Student: The target is a sigma-70 family RNA polymerase sigma factor from Clostridium: MSSRIKDKKIENIVSMYYADMQNAEAYESKVRYYNENKHRMKRDFTKEIQDIKEIVSEIRFKNKHLEEIINSLAPEEKKYVELKYKCKFSVTQIEDKMYIKDRSYYRIRKKILNHLDSALYLN
The starting nanobody, numbered sequentially like the target, is: QVQLQESGGGLVQAGGSLRLSCAASGRPLKLYAIGWFRQAPGKEREFVTAISQLGWSTNYADSVKGRFTISRDNAKNTAYLQMNSLKPEDTAVYYCAGGLLGVSPDPDSYSYWGQGTQVTVSS

Co-folded model of the target and the binder:
């Protein structure tokens, strides 16, 4: 697998992780909505809440290994990963938020992709 | 792992209707958002429609809006694609896909795929 193809695969995996976790958070927000509004709506939401909890559990279980890898990153690396893949900021936006320039940006990117490659055992 | 199996494909005249089914086994369908994709010979795989785990959100490609309806019956572990006003351009292999993200049009957001069912619309 070429380095460029492997890097794209890693980036897709991390991007999917954040998308999955955002979906779980959206479902959790609906549980809060049901709990805050059940008396006003005069309706029992027990079944809906139970289904939501099962969905969230599946999302978090399937993503647990990657969550552990990301949480183990150094603070600088974790900030880069969140800005790039969770927030989807551009290169210039990330450079501004991390107070770095092109040389440091691409050094950090390469370091992170190599770290994730090793941790995920892609090759 | 969830297994998905499409059924209901076939040959139909232009202007006709067809209903595809996507049956889940191994895991409950309610845990997954369900997408339908299609691929015509010589073309790239194309997003058709998606429905979230509990049916709260749907997404339709512009080319099928008003003609196709996605639905799900989680109690029967089955999702459905109702296709009305079919055109020769709808001829393709139709794939059911399952993922943890909501109603994404991106095939990379889906981890589980059926084998496909052929839909052929004659003029």
């Amino acid at each position: 697998m070429s380095s460029r193809i492997k890097d794209k695969k890693i980036e897709n995996i991390v991007s999917m992780y954040y998308a999955d976790m955002q979906n779980a958070e959206a479902y959790e927000s609906k549980v809060r909505y049901y709990n805050e509004n059940k008396h006003r709506m005069k309706r029992d939401f027990t079944k809906e809440i139970q289904d939501i909890k099962e969905i969230v559990s599946e999302i978090r279980f399937k993503n647990k290994h990657l969550e552990e890898i990301i949480n183990s990153l150094a603070p600088e690396e974790k900030k880069y990963v969140e800005l790039k893949y969770k927030c989807k900021f551009s290169v210039t936006q990330i450079e501004d938020k991390m107070y770095i320039k092109d040389r440091s940006y691409y050094r950090i990117r390469k370091k992170i992709l190599n770290h994730l490659d090793s941790a995920l055992y892609l090759n | 792992q969830v297994q998905l199996q499409e059924s209901g494909g076939g040959l139909v005249q232009a202007g006709g209707s067809l209903r595809l089914s996507c049956a889940a086994s191994g895991r409950p369908l309610k845990l997954y958002a369900i997408g339908w994709f299609r691929q015509a010979p010589g073309k790239e795989r194309e997003f058709v429609t998606a429905i979230s785990q509990l049916g709260w959100s749907t997404n339709y490609a512009d080319s099928v809006k008003g003609r196709f309806t996605i639905s799900r019956d989680n109690a029967k572990n089955t999702a459905y694609l109702q296709m009305n006003s079919l055109k020769p351009e709808d001829t393709a292999v139709y794939y059911c896909a399952g993922g943890l993200l909501g109603v994404s049009p991106d095939p990379d957001s889906y981890s589980y795929w059926g084998q496909g069912t052929q839909v052929t619309v004659s003029s």

Tutor: Every structure and outcome here comes from computational prediction rather than measurement.

Student: True or false: in the first trial, S52G is predicted to bind less tightly than the starting design.

Tutor: True, it ranks lower. The binder's S52, in CDR2, only grazes target Y27, and glycine loses even that. Glycine may also loosen the loop. Binder S111 gains a hydrogen bond to target K62, but we keep serine.

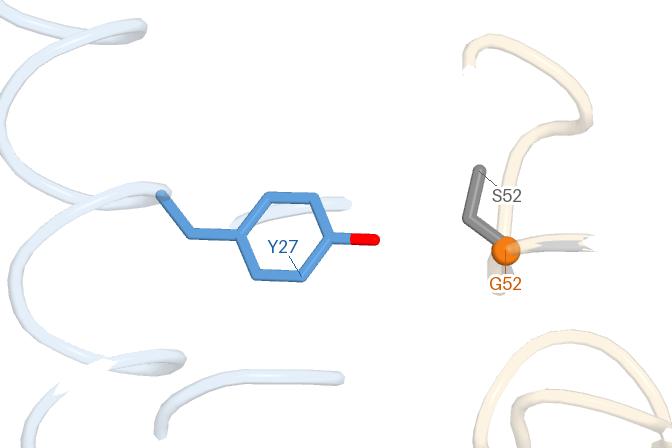
S52G beside target Y27, with the old side chain gray, the new one orange and target residues blue. Only one of the repeated predictions is pictured each time, with dashes for its possible hydrogen bonds; the discussion ignores those that don't recur across predictions.

Student: What happens to predicted affinity with Y32V?

Tutor: It falls. In CDR1, Y32 hydrogen-bonds to target E58, which the short, nonpolar valine cannot do. Binder L100 now rests against E58, apparently without compensating, so tyrosine stays.

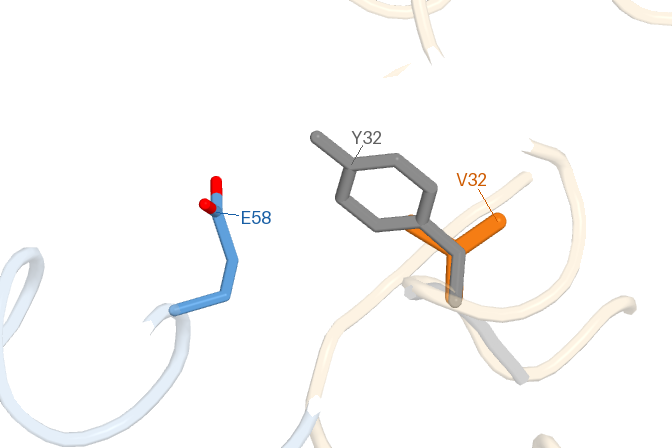
Y32V near target E58.

Student: How does G102A look for binding?

Tutor: Promising: predicted binding improves. Both residues merely brush target N23, though binder Y32 now also leans against target E58. Alanine may steady CDR3 by restricting its backbone. This becomes the best design so far.

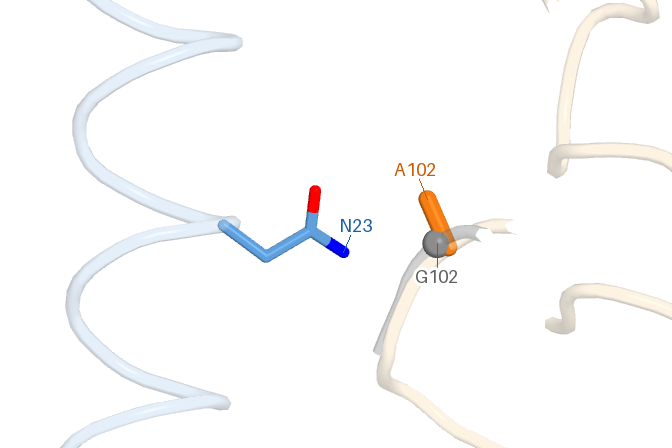
G102A near target N23.

Student: True or false: Q53L is expected to bind less tightly than the best design so far.

Tutor: True, by a wide margin. The binder's Q53, in CDR2, hydrogen-bonds to target Y27 and lies against Y27 and I55. With leucine, no reliable binding arrangement emerges. Leucine is similar in size but lacks the amide, suggesting that hydrophobic contact alone is insufficient here.

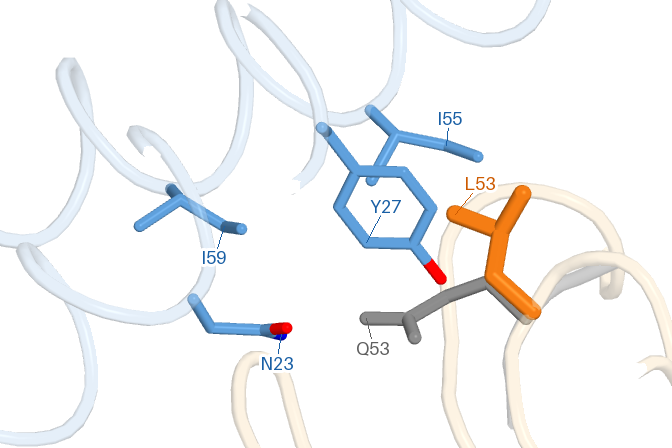
Q53L laid onto the earlier design's pose, with target N23, Y27, I55 and I59.

Student: What does Y32N/D108G do to modelled affinity?

Tutor: It drops sharply, and the binder's placement becomes uncertain. Y32 had been touching and hydrogen-bonding to target E58, while D108, in CDR3, skimmed target N12 and M16. Losing tyrosine fits the Y32V result, but neither swap can be blamed separately.

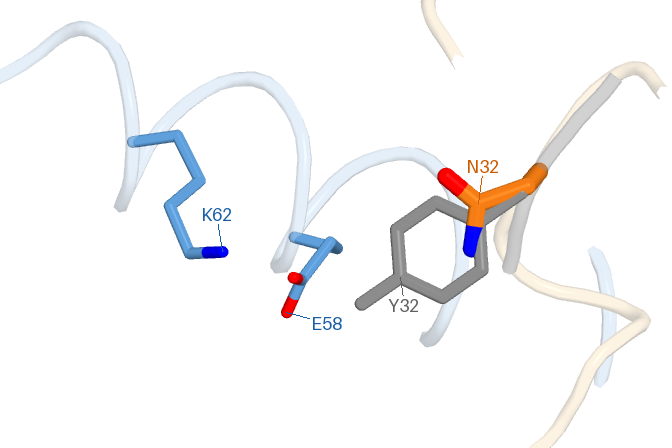
Y32N laid onto the earlier design's pose, with target E58 and K62.

Student: How does S52H look?

Tutor: Unremarkable, with predicted binding about unchanged. Histidine makes a hydrogen bond to target Y27, which serine only grazed, but binder Q53 stops resting against that ring. The gain and loss may cancel, and serine stays.

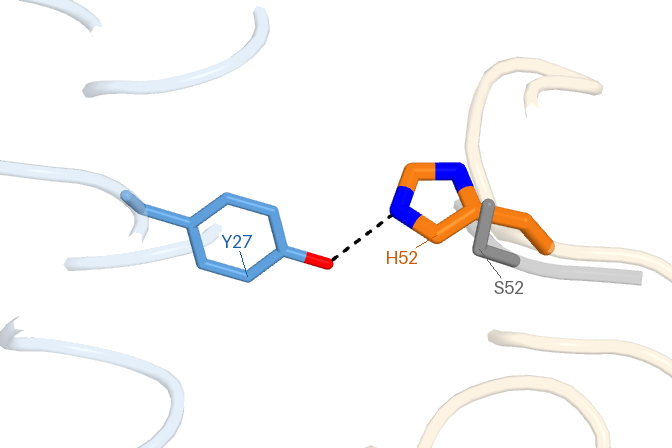
S52H beside target Y27.

Student: True or false: L101Q is predicted to bind less tightly than the best design so far.

Tutor: False; it is predicted to bind more tightly. This CDR3 side chain moves from target A19 to M16, and other contacts shift. Binder Q53 gains a backbone hydrogen bond with target Y27, binder L54 reaches target I52, and binder L100 reaches target E58. Meanwhile, Y32 lets go of E58, and L100 loses its backbone hydrogen bond with target N23. Glutamine may better suit a spot near the target's polar D20, though the benefit could lie in the wider rearrangement. We carry it forward.

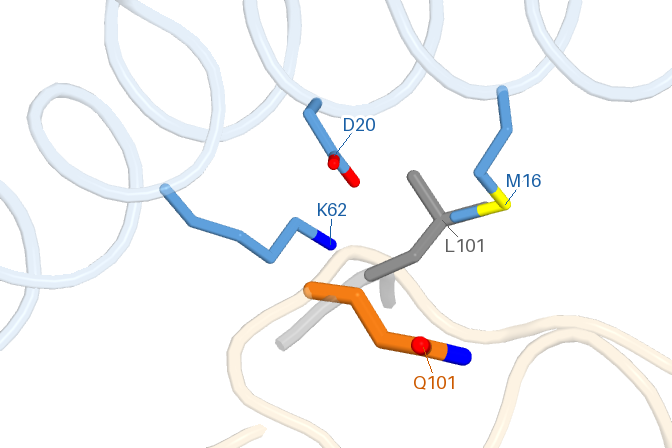
L101Q with target M16, D20 and K62, the old binder laid onto the new pose.

Student: What happens to expected affinity when S109L is introduced?

Tutor: It holds steady. In CDR3, serine hardly reaches target M16, whereas leucine nestles against M16 and A19. Elsewhere, binder L54, W56 and L100 pick up target D51, Y34 and D20, respectively. However, binder K30 loses its close fit against D51, and both Q53's backbone bond and L54's contact with target Y27 disappear. The exchange seems even, so the swap is set aside.

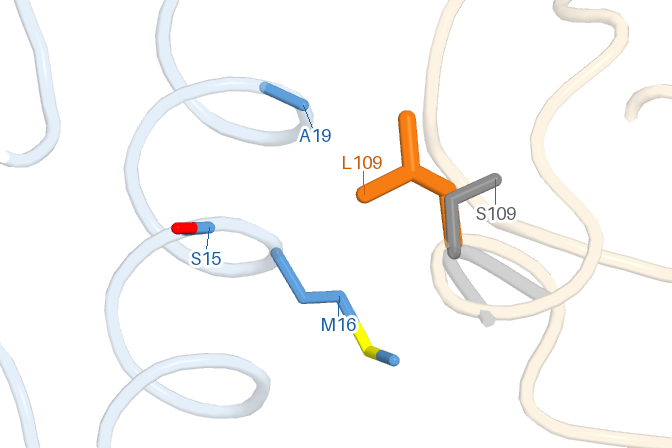
S109L with target S15, M16 and A19, the old binder laid onto the new pose.

Student: How does P107S look for binding?

Tutor: Neutral in the prediction. Neither residue at this CDR3 position makes lasting contact with the target, and the loop appears to tolerate losing proline's rigidity. With nothing gained, proline stays.

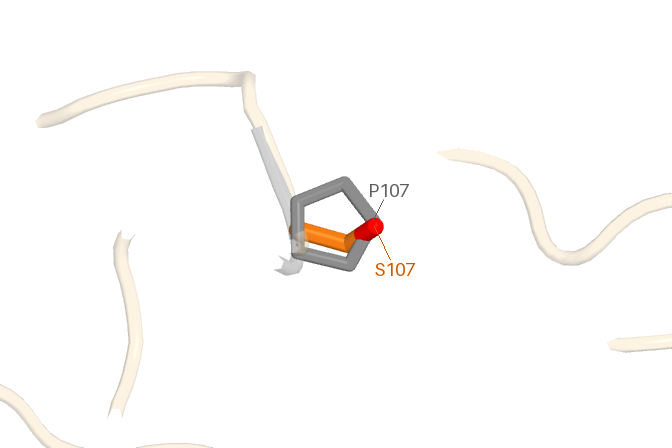
P107S, with no target residue close enough to be drawn.

Student: True or false: W56S has weaker computed binding than the best design so far.

Tutor: True, much weaker. The binder's W56, in CDR2, spreads across the target's Y27, K30 and I52. With serine, the nanobody sits differently, and position 56 instead touches target K47 and hydrogen-bonds to target D51. The broad tryptophan ring probably anchors the original arrangement in a way that a small polar group cannot.

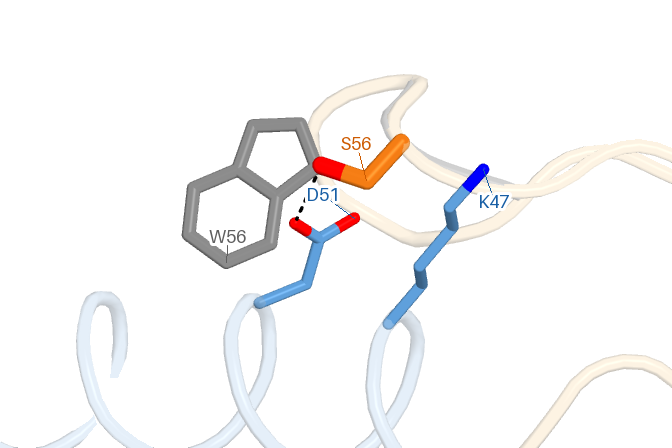
W56S with target K47 and D51, the old binder laid onto the new pose.

Student: What happens to predicted affinity with L31K/A102Y?

Tutor: It plunges, leaving no trustworthy complex. In CDR1, L31 had been lying against target E54, I55 and E58. A102 had by now settled against target A19 and N23, with a backbone hydrogen bond to D20. Lysine may fit poorly against I55 despite the nearby acids, or tyrosine may crowd a snug site; this trial cannot separate them.

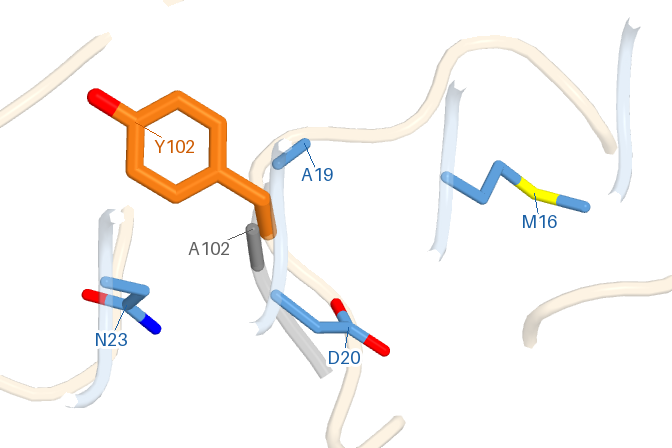
A102Y with target M16, A19, D20 and N23.

Student: How does L31D/L54S look?

Tutor: Very poor: predicted binding deteriorates badly, with no dependable placement. Both binder leucines had touched target I55, with L31 also against E54 and E58, and L54, in CDR2, against Y27 and I52. The pair strips away hydrophobic surface, and aspartate would bring negative charge toward the target's glutamates. Either swap, or both, could be responsible.

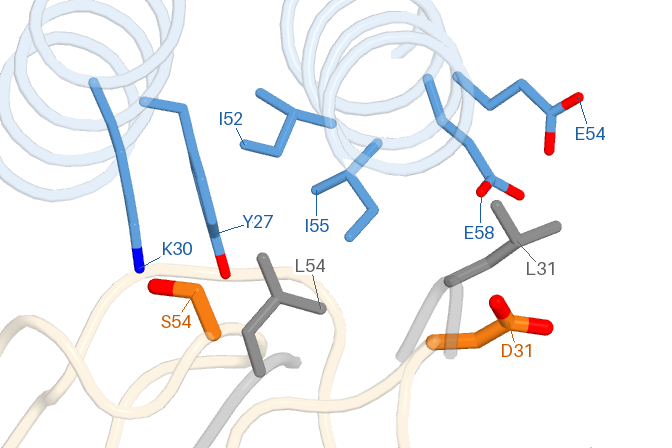
L31D/L54S with target Y27, K30, I52, E54, I55 and E58.

Student: True or false: L54Y is expected to bind less tightly than the best design so far.

Tutor: True, it comes out weaker. Leucine fits among target Y27, I52 and I55, whereas tyrosine lies against E48 and D51, with a backbone hydrogen bond to Y27. Hydrogen bonds form elsewhere, from binder Y32 to target E58 and from binder Q53 and L100 to target N23. But binder K30, L31 and L100 lose their close fits against target D51, I55 and E58, respectively. The lost hydrophobic contact plausibly matters more, and leucine stays.

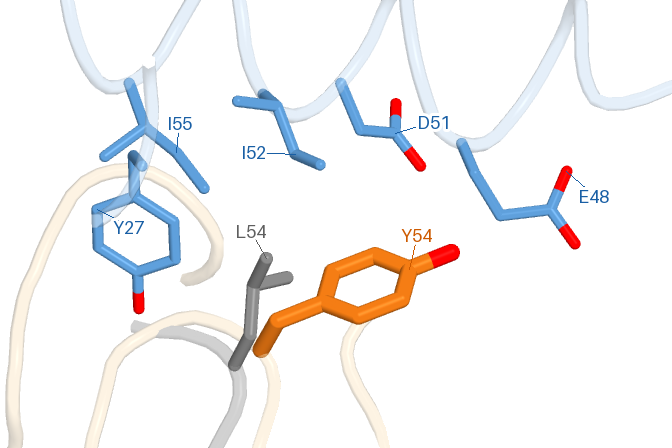
L54Y with target Y27, E48, D51, I52 and I55.

Student: What does V103G/S109L do to modelled affinity?

Tutor: It rises, giving a new best design so far. Both original CDR3 residues only skim target M16. Glycine makes no lasting contact, while L109 settles against target S15 and M16. Binder Q53 gains a hydrogen bond to target N23, and the other gains and losses largely repeat those of S109L alone. Since that swap was neutral, V103G appears to matter, perhaps by giving the loop room to settle. Whether it helps without L109 is untested.

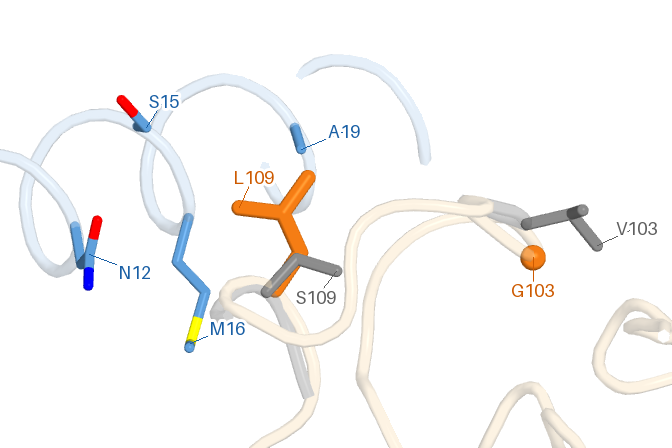
V103G/S109L with target N12, S15, M16 and A19, the old binder laid onto the new pose.

Student: How does S52D look for binding?

Tutor: Much the same, by prediction. Aspartate turns serine's faint contact with target Y27 into a hydrogen bond, and binder A102 gains contact with target N23. As with histidine, the extra bond brings no clear benefit, possibly because it replaces bonds to water. Serine stays.

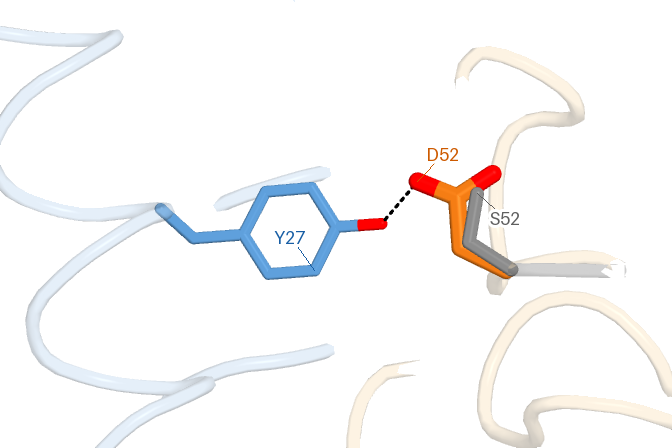
S52D beside target Y27.

Student: True or false: Q53D is predicted to bind less tightly than the best design so far.

Tutor: True, far less tightly, and no convincing complex emerges. Q53 now hydrogen-bonds to target N23 and Y27 while resting against Y27 and I55. Aspartate is shorter, charged and unable to donate a side-chain hydrogen bond. Together with Q53L, this suggests the site needs both glutamine's reach and its neutral amide.

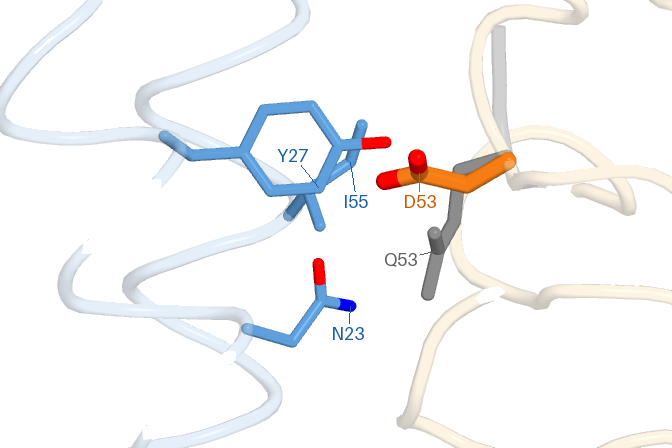
Q53D laid onto the earlier design's pose, with target N23, Y27 and I55.

Student: What happens to expected affinity with D108Y?

Tutor: It stays about level. Aspartate and tyrosine both rest against target N12, so neither the charge nor the ring seems decisive here. Aspartate stays.

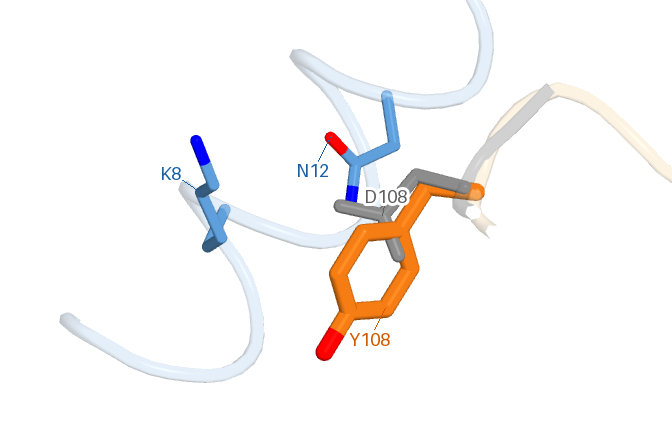
D108Y with target K8 and N12.

Student: Which design is best overall?

Tutor: The one carrying L101Q/G102A/V103G/S109L, all in CDR3. Its interface is confidently modelled, and its predicted binding is far better than the starting design's. Its sequence is: QVQLQESGGGLVQAGGSLRLSCAASGRPLKLYAIGWFRQAPGKEREFVTAISQLGWSTNYADSVKGRFTISRDNAKNTAYLQMNSLKPEDTAVYYCAGGLQAGSPDPDLYSYWGQGTQVTVSS

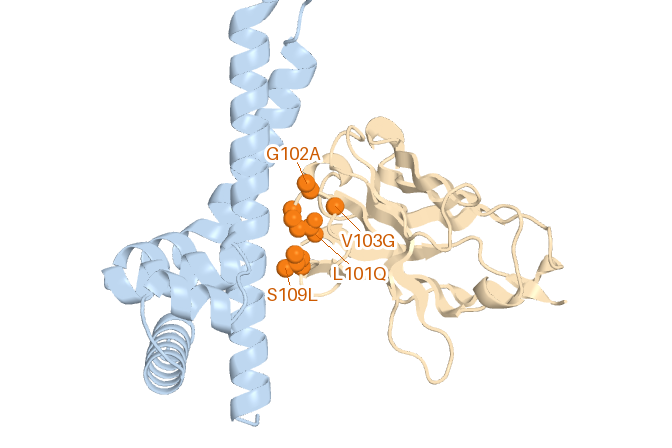
The whole final complex, with the target pale blue, the binder pale orange and side chains that differ from the start as orange spheres.

Student: So what does this target want from a binder?

Tutor: The predictions favor hydrophobic cover for the helical surface around target Y27, I52 and I55: a broad aromatic ring at binder position 56 and leucine at 54. Leucine at 31 also covers I55, though it was only changed in paired swaps. Alongside them, glutamine at 53 supplies hydrogen bonds to target N23 and Y27. Binder R27 forms a salt bridge with target E58, as binder K30 does with D51 and E54, and binder L100 lies against target D20, I59 and K62, but none of these three positions was varied.

Along the target's S15 to N23 stretch, the predictions favor glutamine at binder position 101, alanine at 102, and glycine at 103 paired with leucine at 109. Positions 107 and 108 tolerate the single swaps tried, and 52 accepts several polar side chains.

They argue against glycine at 52, leucine or aspartate at 53, tyrosine at 54 and serine at 56. Valine at 32 also ranks lower in the starting design, although Y32 makes no steady contact in the final one. An added hydrogen bond alone is no reason to expect tighter binding, especially if it costs hydrophobic contact.